# Designing a nanobody against a CsbD-like protein

The target is a CsbD-like domain-containing protein from Actinomycetes, or possibly one domain of it. The nanobody sits on a mostly helical site where nonpolar side chains lie among charged ones.

Target sequence: MSTGDKIEHKAEEAEGRIKKNLGDAGDDPEMEAEGRREILAAEAKQAGDKVKDVAEDVKDKGEDMVDKMRDRNR

Starting nanobody: EVQLVESGGGLVQPGGSLRLSCAASGFTSDDYINAWFRQAPGKEREGVSGIYSSIDVTYYADSVKGRFTISSDNAKNTVYLQMNSLRPEDTAVYYCARTDYDDDPYSWLEEFKYWGKGTLVTVSS

A model of the two together, with the target as the first chain:
């Protein structure tokens, strides 16, 4: 996982964390709830990105193996 | 030890401007939220604005949007609140606060742990 991906993850969560914490400490339950929903949405995106990255690695390794088998028949 | 020190409060006429500063020392993480809160006499403390220090993500309460601007100078470890077009209802003690952001999976709940002493802003004719 690159440093840029971690920064993007934190950026997507950052607004939600600001809203949630301002609402909590500032007695604004609507703002807190909005912030919590934004945090959950950002975490779901991160979980999906990790699954996608693993699937791409498996695909790439499989393609390399097939290419090596083809070279053998040449 | 961690310290937050506010400055810039005072008495100002309606329509005026003030710039609050919040100087931080003793912090070792680059990844935290700084925020301003205010509490008027007889009211609950309310959130005014927040900024994520390492990236340029900001948030403003509806009551101050377009009039207040939060910013940071990371080289000086200082967060500012520029307050323009001030109104009598902006009269309050303004507090600087900072979270302790942590990627630890066992302590994902963050909260404003660190608070300044407050600086009084009075908007009156």
């Amino acid at each position: 996982m690159s440093t840029g991906d971690k920064i993007e993850h934190k950026a997507e969560e950052a607004e939600g964390r600001i809203k949630k914490n301002l609402g909590d400490a500032g007695d604004d339950p609507e703002m807190e709830a909005e912030g919590r929903r934004e945090i959950l949405a950002a975490e779901a995106k991160q979980a999906g990105d990790k699954v996608k990255d693993v699937a791409e690695d498996v695909k790439d390794k499989g393609e390399d193996m097939v290419d090596k088998m083809r070279d053998r028949n040449r | 030890e961690v310290q937050l020190v506010e400055s810039g409060g005072g008495l100002v006429q309606p329509g005026g401007s003030l710039r609050l500063s919040c100087a931080a020392s003793g912090f070792t993480s680059d990844d935290y939220i700084n925020a301003w809160f205010r509490q008027a006499p007889g009211k609950e403390r309310e959130g005014v604005s927040g900024i994520y220090s390492s990236i340029d993500v900001t948030y403003y309460a509806d009551s101050v949007k377009g009039r207040f601007t939060i910013s940071s100078d990371n080289a000086k470890n200082t967060v500012y609140l520029q307050m323009n077009s001030l109104r009598p209802e902006d009269t309050a003690v303004y507090y600087c606060a900072r979270t302790d952001y942590d990627d630890d999976p066992y302590s994902w709940l963050e909260e404003f742990k660190y608070w300044g002493k407050g600086t009084l802003v009075t908007v009156s004719s």

All structures and binding effects described here are computed, not measured. Numbering is sequential along each chain rather than by an antibody scheme.

At the start, the binder's CDR2 loop covers target residues A11, A14, E15, I18, K19, L22 and M31. CDR1 meets target R17 and I18, and CDR3 meets target R17, K20 and N21. The framework rests against target L22, A25 and G26. This design is the first lead, and each variant is made from, and compared with, the current lead.

## 1. Y52G

Binder Y52, in CDR2, rests against target A14. What happens when glycine takes its place?

Prediction: The variant ranks far lower, and the starting design stays. No reliable bound arrangement emerges. Glycine removes the side chain and frees the backbone, so it may cost both packing and loop shape.

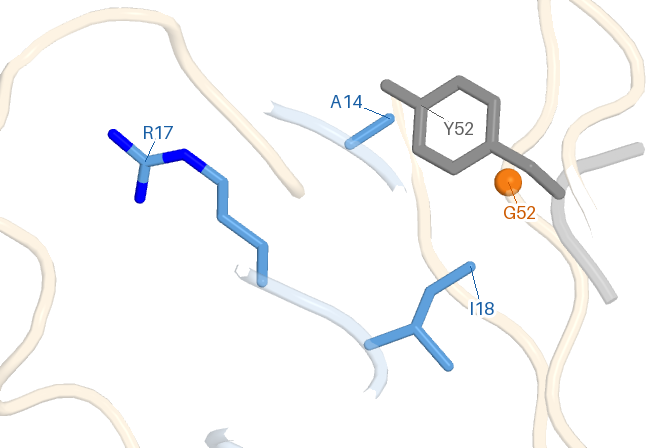
Y52G near target A14, R17 and I18, with the old side chain in gray, the new residue in orange and target residues in blue. Here and below, any dashes link polar atoms that lie close in one sampled model; the text goes by what most predictions agree on, which may be fewer bonds.

## 2. I51F and E110W

Binder I51 in CDR2 grazes target I18. Binder E110 in CDR3 forms a salt bridge with target R17 and a backbone hydrogen bond to target K20. How do aromatic replacements fare here?

Prediction: They are expected to reduce affinity and are dropped. The binder's placement becomes uncertain. Tryptophan cannot pair its way into a salt bridge with arginine, and phenylalanine may crowd CDR2, but either could be responsible.

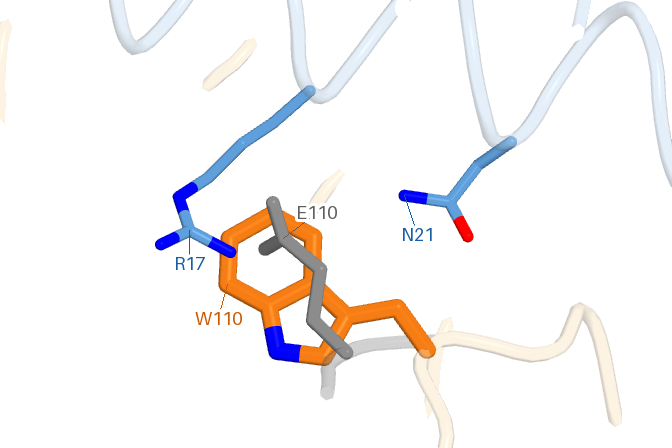
E110W beside target R17 and N21.

## 3. Y59R

Binder Y59 in CDR2 lies across target I18, K19, L22 and M31. What does arginine do in this spot?

Prediction: This variant comes out behind, leaving the lead unchanged. Its contacts cannot be assigned with confidence. A flat ring probably suits this largely nonpolar patch better than a flexible, positive side chain next to a target lysine.

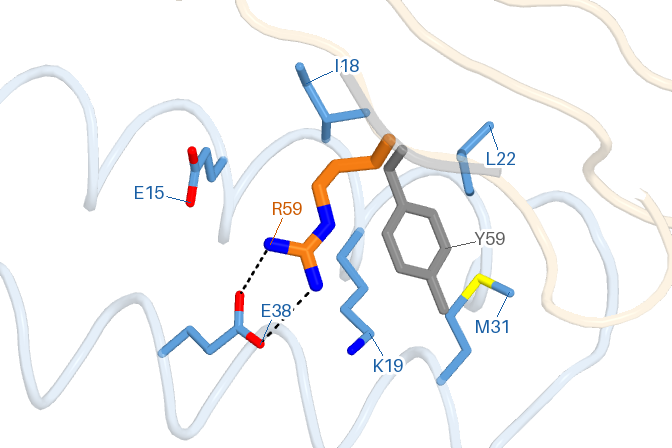
Y59R with target E15, I18, K19, L22, M31 and E38.

## 4. Y52E and E111R

Binder Y52 touches target A14, while binder E111 in CDR3 only brushes target N21. What follows from making the first acidic and the second basic?

Prediction: The pair is expected to enhance affinity, and both replacements enter the current lead. Binder E52 keeps the contact with target A14 and adds a salt bridge to target R17. Binder D31 also pairs with that arginine, and binder F112 reaches target L22. Since binder R111 merely skims target N21 and D24, charge pairing around target R17 is a plausible explanation, though neither replacement is tested alone.

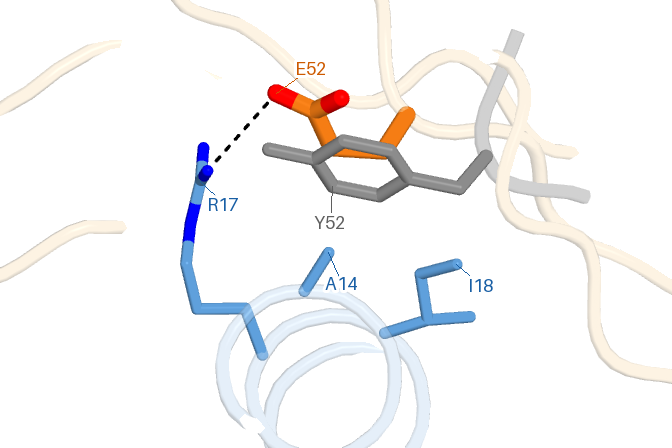
Y52E facing target A14, R17 and I18.

## 5. E52W

Binder E52 now touches target A14 and pairs with target R17. How does tryptophan compare?

Prediction: The variant is expected to be a weaker binder, so glutamate stays. The ring lies against target A14 and R17, and binder E110 gains contact with target N21, but the salt bridges from binder positions 31 and 52 disappear. Here, added packing seems not to repay the lost charge pairing.

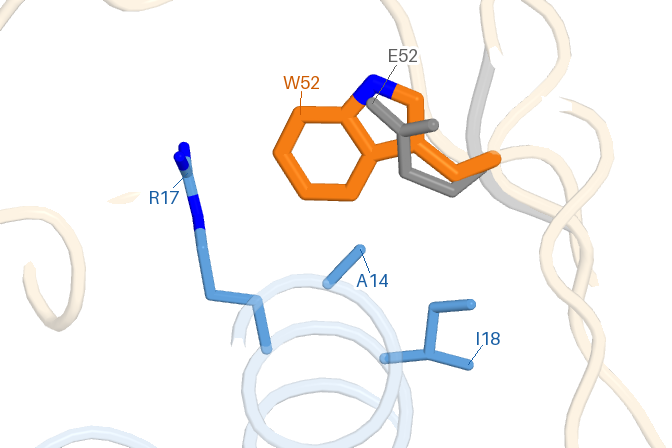
E52W next to target A14, R17 and I18.

## 6. Y32D and V57I

Binder Y32 in CDR1 hardly reaches target R17, and binder V57 in CDR2 sits against target A11, A14 and E15. What do an aspartate and a slightly larger branched side chain change?

Prediction: The variant ranks about level, and neither replacement is kept. Both positions retain their contacts. Binder D31 and E52 lose their salt bridges to target R17, which instead gets a backbone hydrogen bond from binder D31 and packing from binder Y101. These changes may offset each other, suggesting that the arginine can be held in different ways.

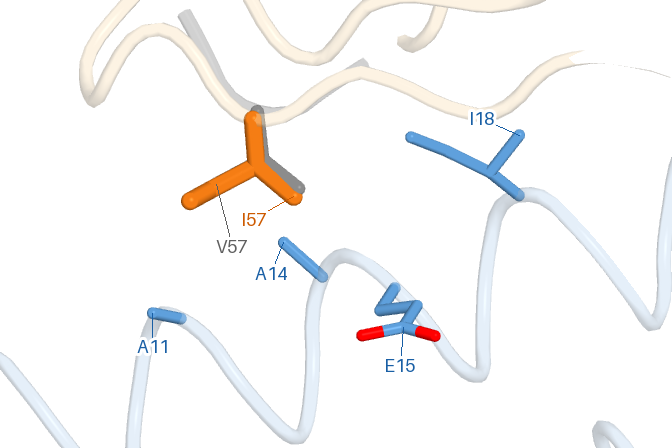
V57I with target A11, A14, E15 and I18.

## 7. P105D and S107Y

Neither P105 nor S107, in the binder's CDR3, has a lasting contact with the target. What happens with aspartate and tyrosine there?

Prediction: The variant comes out ahead and becomes the current lead. Binder Y107 lies against target E13 and R17 and makes a backbone hydrogen bond to target K20. Its neighbor, binder W108, gains backbone hydrogen bonds to target K20 and R36 and packs against the latter. The loop appears to engage more of the target. Binder D105 has no persistent contact, but removing proline could help reshape the loop, so the credit cannot be divided.

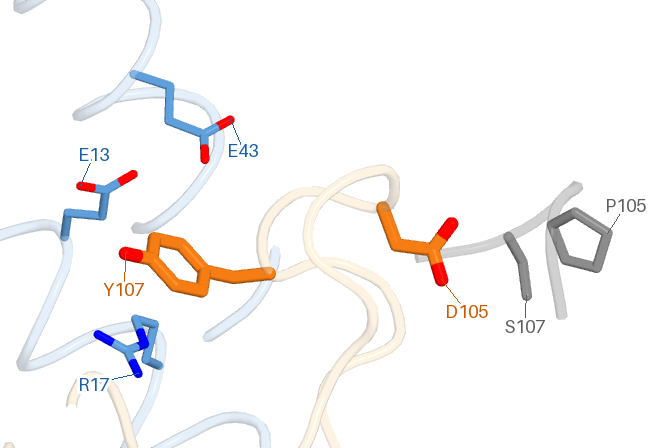
S107Y and P105D with target E13, R17 and E43, the old binder overlaid on the new pose.

## 8. E110D and R111E

Binder E110 has a salt bridge to target R17 and hydrogen bonds to target K20 and N21. Binder R111 skims target N21 and D24. What if the first is shortened and the second reverses charge?

Prediction: A large drop in affinity is expected, and the lead stands. Binder D110 keeps the hydrogen bonds but not the salt bridge, perhaps for lack of reach. Binder E111 only brushes target N21 and may be repelled by target D24. CDR2 gains some packing, but binder T99 loses target N21 and binder W108 loses target L40, suggesting a wider disturbance of CDR3.

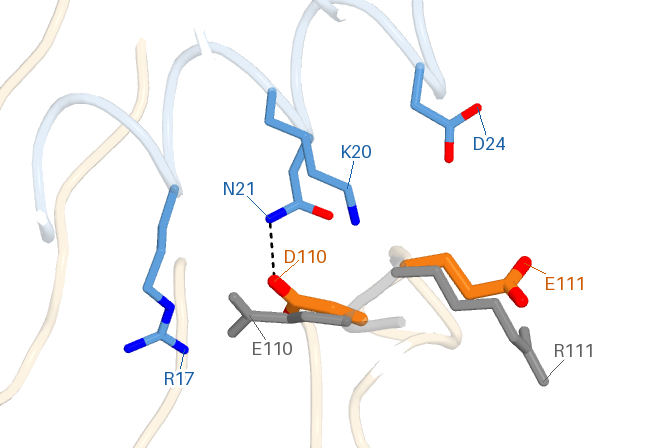
E110D and R111E among target R17, K20, N21 and D24.

## 9. I55L

Binder I55 in CDR2 leans on target K10. Does it matter if leucine, its isomer, replaces it?

Prediction: Leucine ranks higher and joins the current lead. It touches target A11 as well as K10. Moving the branch point farther from the backbone probably lets the same nonpolar volume fit the helix more closely.

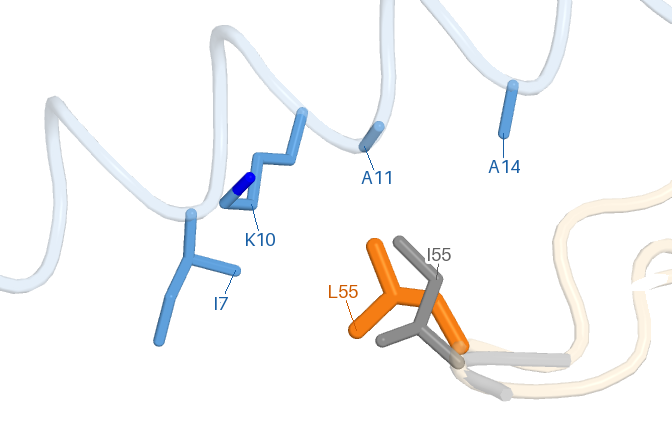
I55L alongside target I7, K10, A11 and A14.

## 10. I33L and W108Y

Binder I33 in CDR1 packs against target R17 and I18. Binder W108 touches target L40 and makes a backbone hydrogen bond to target R36. How do these conservative replacements fare?

Prediction: The variant falls far behind and is set aside. Binder L33 contacts target I18 and N21, while binder Y108 has no stable contact. The salt bridges from binder D31 and E52 to target R17 vanish, as does binder T99's packing against target N21. Exact shape seems to matter at one or both positions.

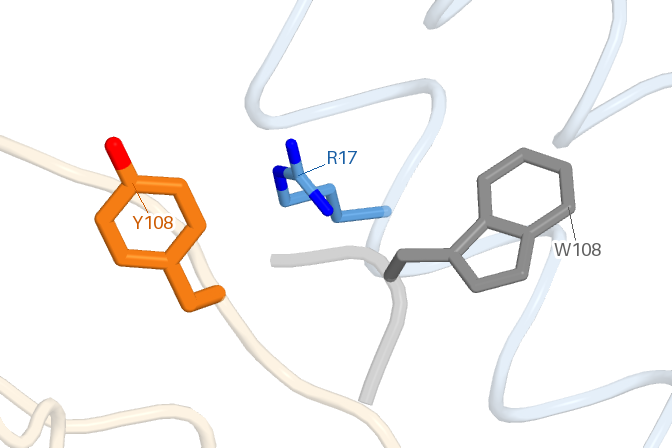
W108Y with target R17, the old binder overlaid on the new pose.

## 11. I51Y and E52V

Binder I51 grazes target I18, and binder E52 contacts target A14 while pairing with target R17. What do tyrosine and valine do to this stretch of CDR2?

Prediction: Together they are expected to reduce affinity sharply, so neither is kept. The model finds no dependable placement. Valine cannot form the salt bridge, and tyrosine may be too bulky at position 51.

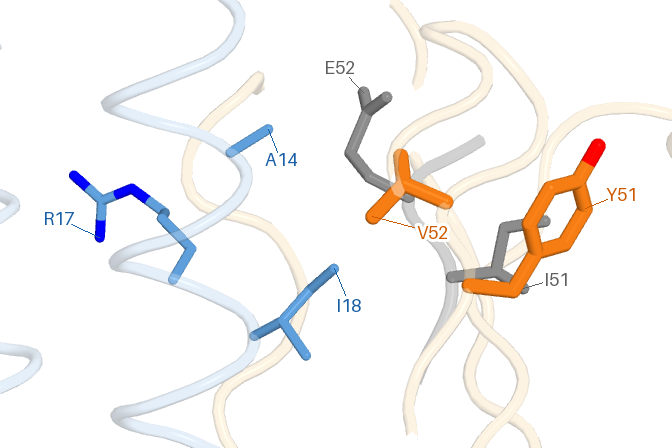
E52V and I51Y near target A14, R17 and I18.

## 12. L55I and V57P

Binder L55 covers target K10 and A11, and binder V57 covers target A11, A14 and E15. What if isoleucine returns and proline enters the loop?

Prediction: This variant ranks much lower, and the lead holds. Its position on the target is unresolved. Isoleucine undoes the gain of variant 9, and proline may add a further penalty by restricting the backbone and removing its amide hydrogen.

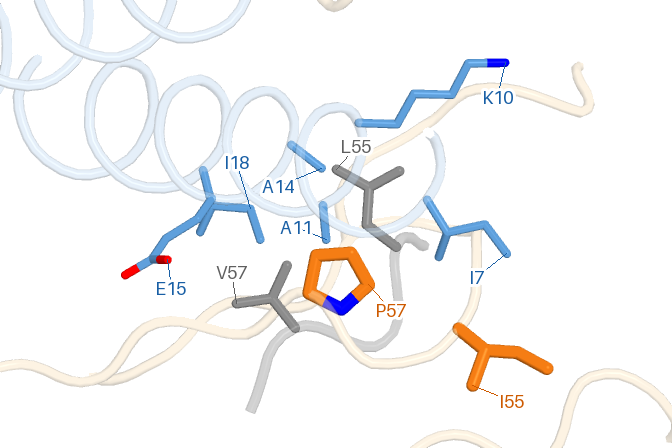
V57P and L55I with target I7, K10, A11, A14, E15 and I18.

## 13. T99L and W108Y

Binder T99 in CDR3 rests on target N21, while binder W108 engages target R36 and L40. How does tyrosine at 108 fare when paired with leucine at 99?

Prediction: The pair comes out behind and is not adopted. Binder L99 still touches target N21. Binder Y108 keeps the backbone hydrogen bond to target R36 but misses target L40, possibly because its ring is smaller. Despite some new packing elsewhere, binder D31 and E52 lose their salt bridges and binder Y107 loses target E13. Both variants containing W108Y point toward keeping tryptophan, although neither isolates it.

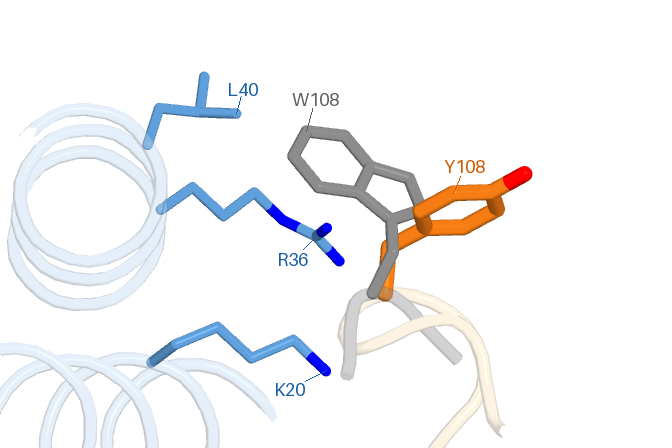
W108Y beside target K20, R36 and L40.

## 14. E52Y and T99G

Binder E52 meets target A14 and R17, and binder T99 meets target N21. What comes of restoring the original tyrosine while introducing glycine?

Prediction: The result is expected to be a much weaker binder, and the lead is unchanged. No trustworthy complex is obtained. Losing the negative charge and loosening the base of CDR3 are both possible causes.

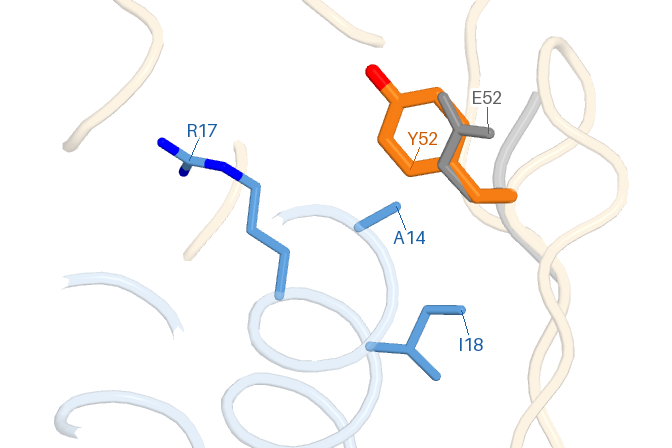
E52Y with target A14, R17 and I18.

## 15. A35F and E52W

Binder A35 in CDR1 scarcely touches target L22, while binder E52 contacts target A14 and pairs with target R17. What happens with large rings at both positions?

Prediction: The variant ranks far below the current lead and is discarded. Binder F35 reaches target I18, N21 and L22, and binder W52 lies against target A14 and R17. However, the nanobody shifts: its D31 loses the salt bridge and its I33 loses target R17 and I18. Tryptophan alone is already unfavorable in variant 5, and the combined bulk may displace existing contacts.

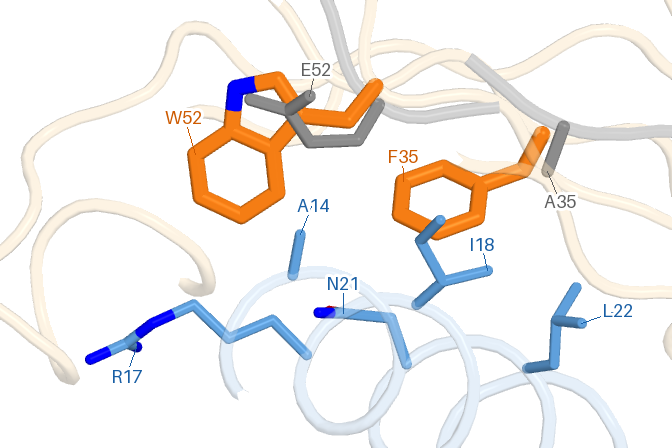
E52W and A35F among target A14, R17, I18, N21 and L22.

## 16. L55F and F112G

Binder L55 touches target K10 and A11, and binder F112 in CDR3 touches target N21 and L22. What if the first gains a ring and the second loses its side chain?

Prediction: Affinity is expected to fall steeply, so both replacements are dropped. The binder cannot be placed reliably. Glycine may leave a gap over target L22, and phenylalanine may fit poorly at binder position 55.

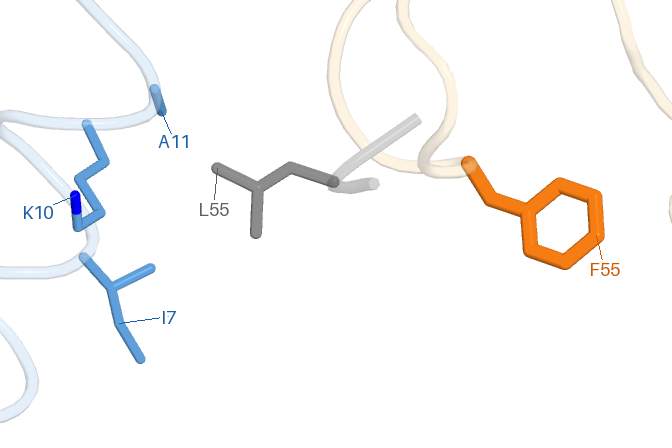
L55F with target I7, K10 and A11, the variant overlaid on the earlier design's pose.

## 17. E52Y and Y59W

Binder E52 engages target A14 and R17, while binder Y59 spans target E15, I18, K19, L22 and M31. How do tyrosine and tryptophan compare with them?

Prediction: They come out far behind, and the lead remains. Binder Y52 packs against target A14 and R17, with a hydrogen bond replacing the salt bridge. Binder W59 keeps the patch except for target E15. Binder A35 gains target L22, while binder F37 loses target G26. Lost charge pairing may contribute, but these modest contact changes do not fully explain so large a drop.

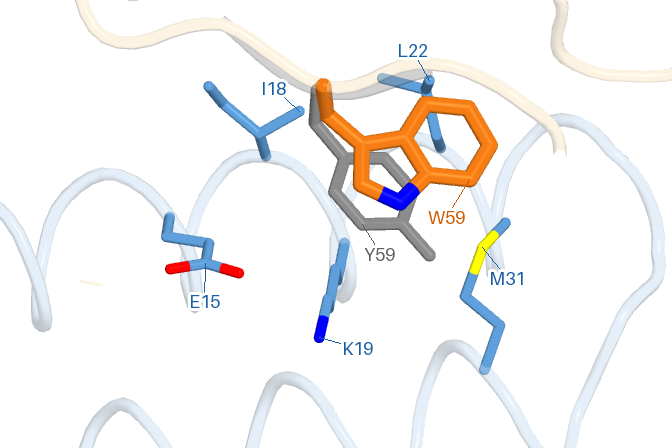
Y59W over target E15, I18, K19, L22 and M31.

## The final design and what this target wants

The best design carries Y52E, I55L, P105D, S107Y and E111R, from variants 4, 7 and 9. It ranks far higher than the start, and its interface is predicted with confidence.

Final nanobody: EVQLVESGGGLVQPGGSLRLSCAASGFTSDDYINAWFRQAPGKEREGVSGIESSLDVTYYADSVKGRFTISSDNAKNTVYLQMNSLRPEDTAVYYCARTDYDDDDYYWLERFKYWGKGTLVTVSS

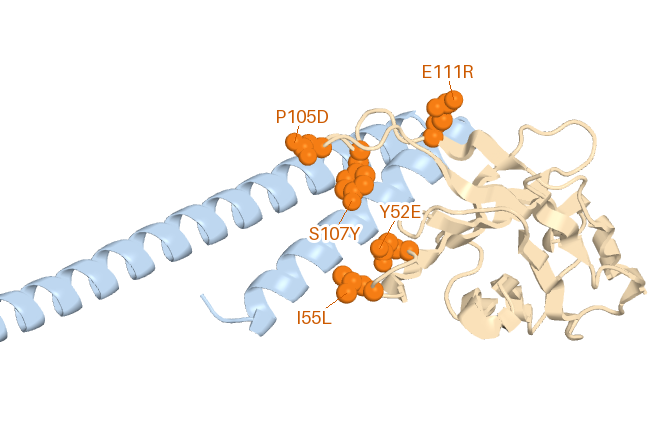
The whole final complex, with the target in pale blue, the binder in pale orange and side chains that differ from the start as orange spheres.

The predictions favor surrounding target R17 with acidic side chains at binder positions 31, 52 and 110, with glutamate at the latter two, supported by packing from binder I33 and Y107. Along the helix, they favor medium-sized aliphatic residues in the binder: leucine at 55, and valine or isoleucine at 57. Binder Y59 suits the patch around target I18, L22 and M31.

In the binder's CDR3, the favored design uses aromatic Y107 and W108 to reach target E13, R36 and L40, while binder T99 and F112 cover the area around target N21. Framework residues F37, R45 and W115 hold the region around target A25, though no variant tests them. Binder D105 and R111 make little or no contact, and their separate value is unknown.

The predictions disfavor glycine or tryptophan at binder position 52 and arginine at 59. With less certainty, because the replacements come in pairs, they also disfavor bulky rings at 35 and 51, proline at 57, glycine at 99 or 112, a smaller ring at 108 and a shorter acid at 110.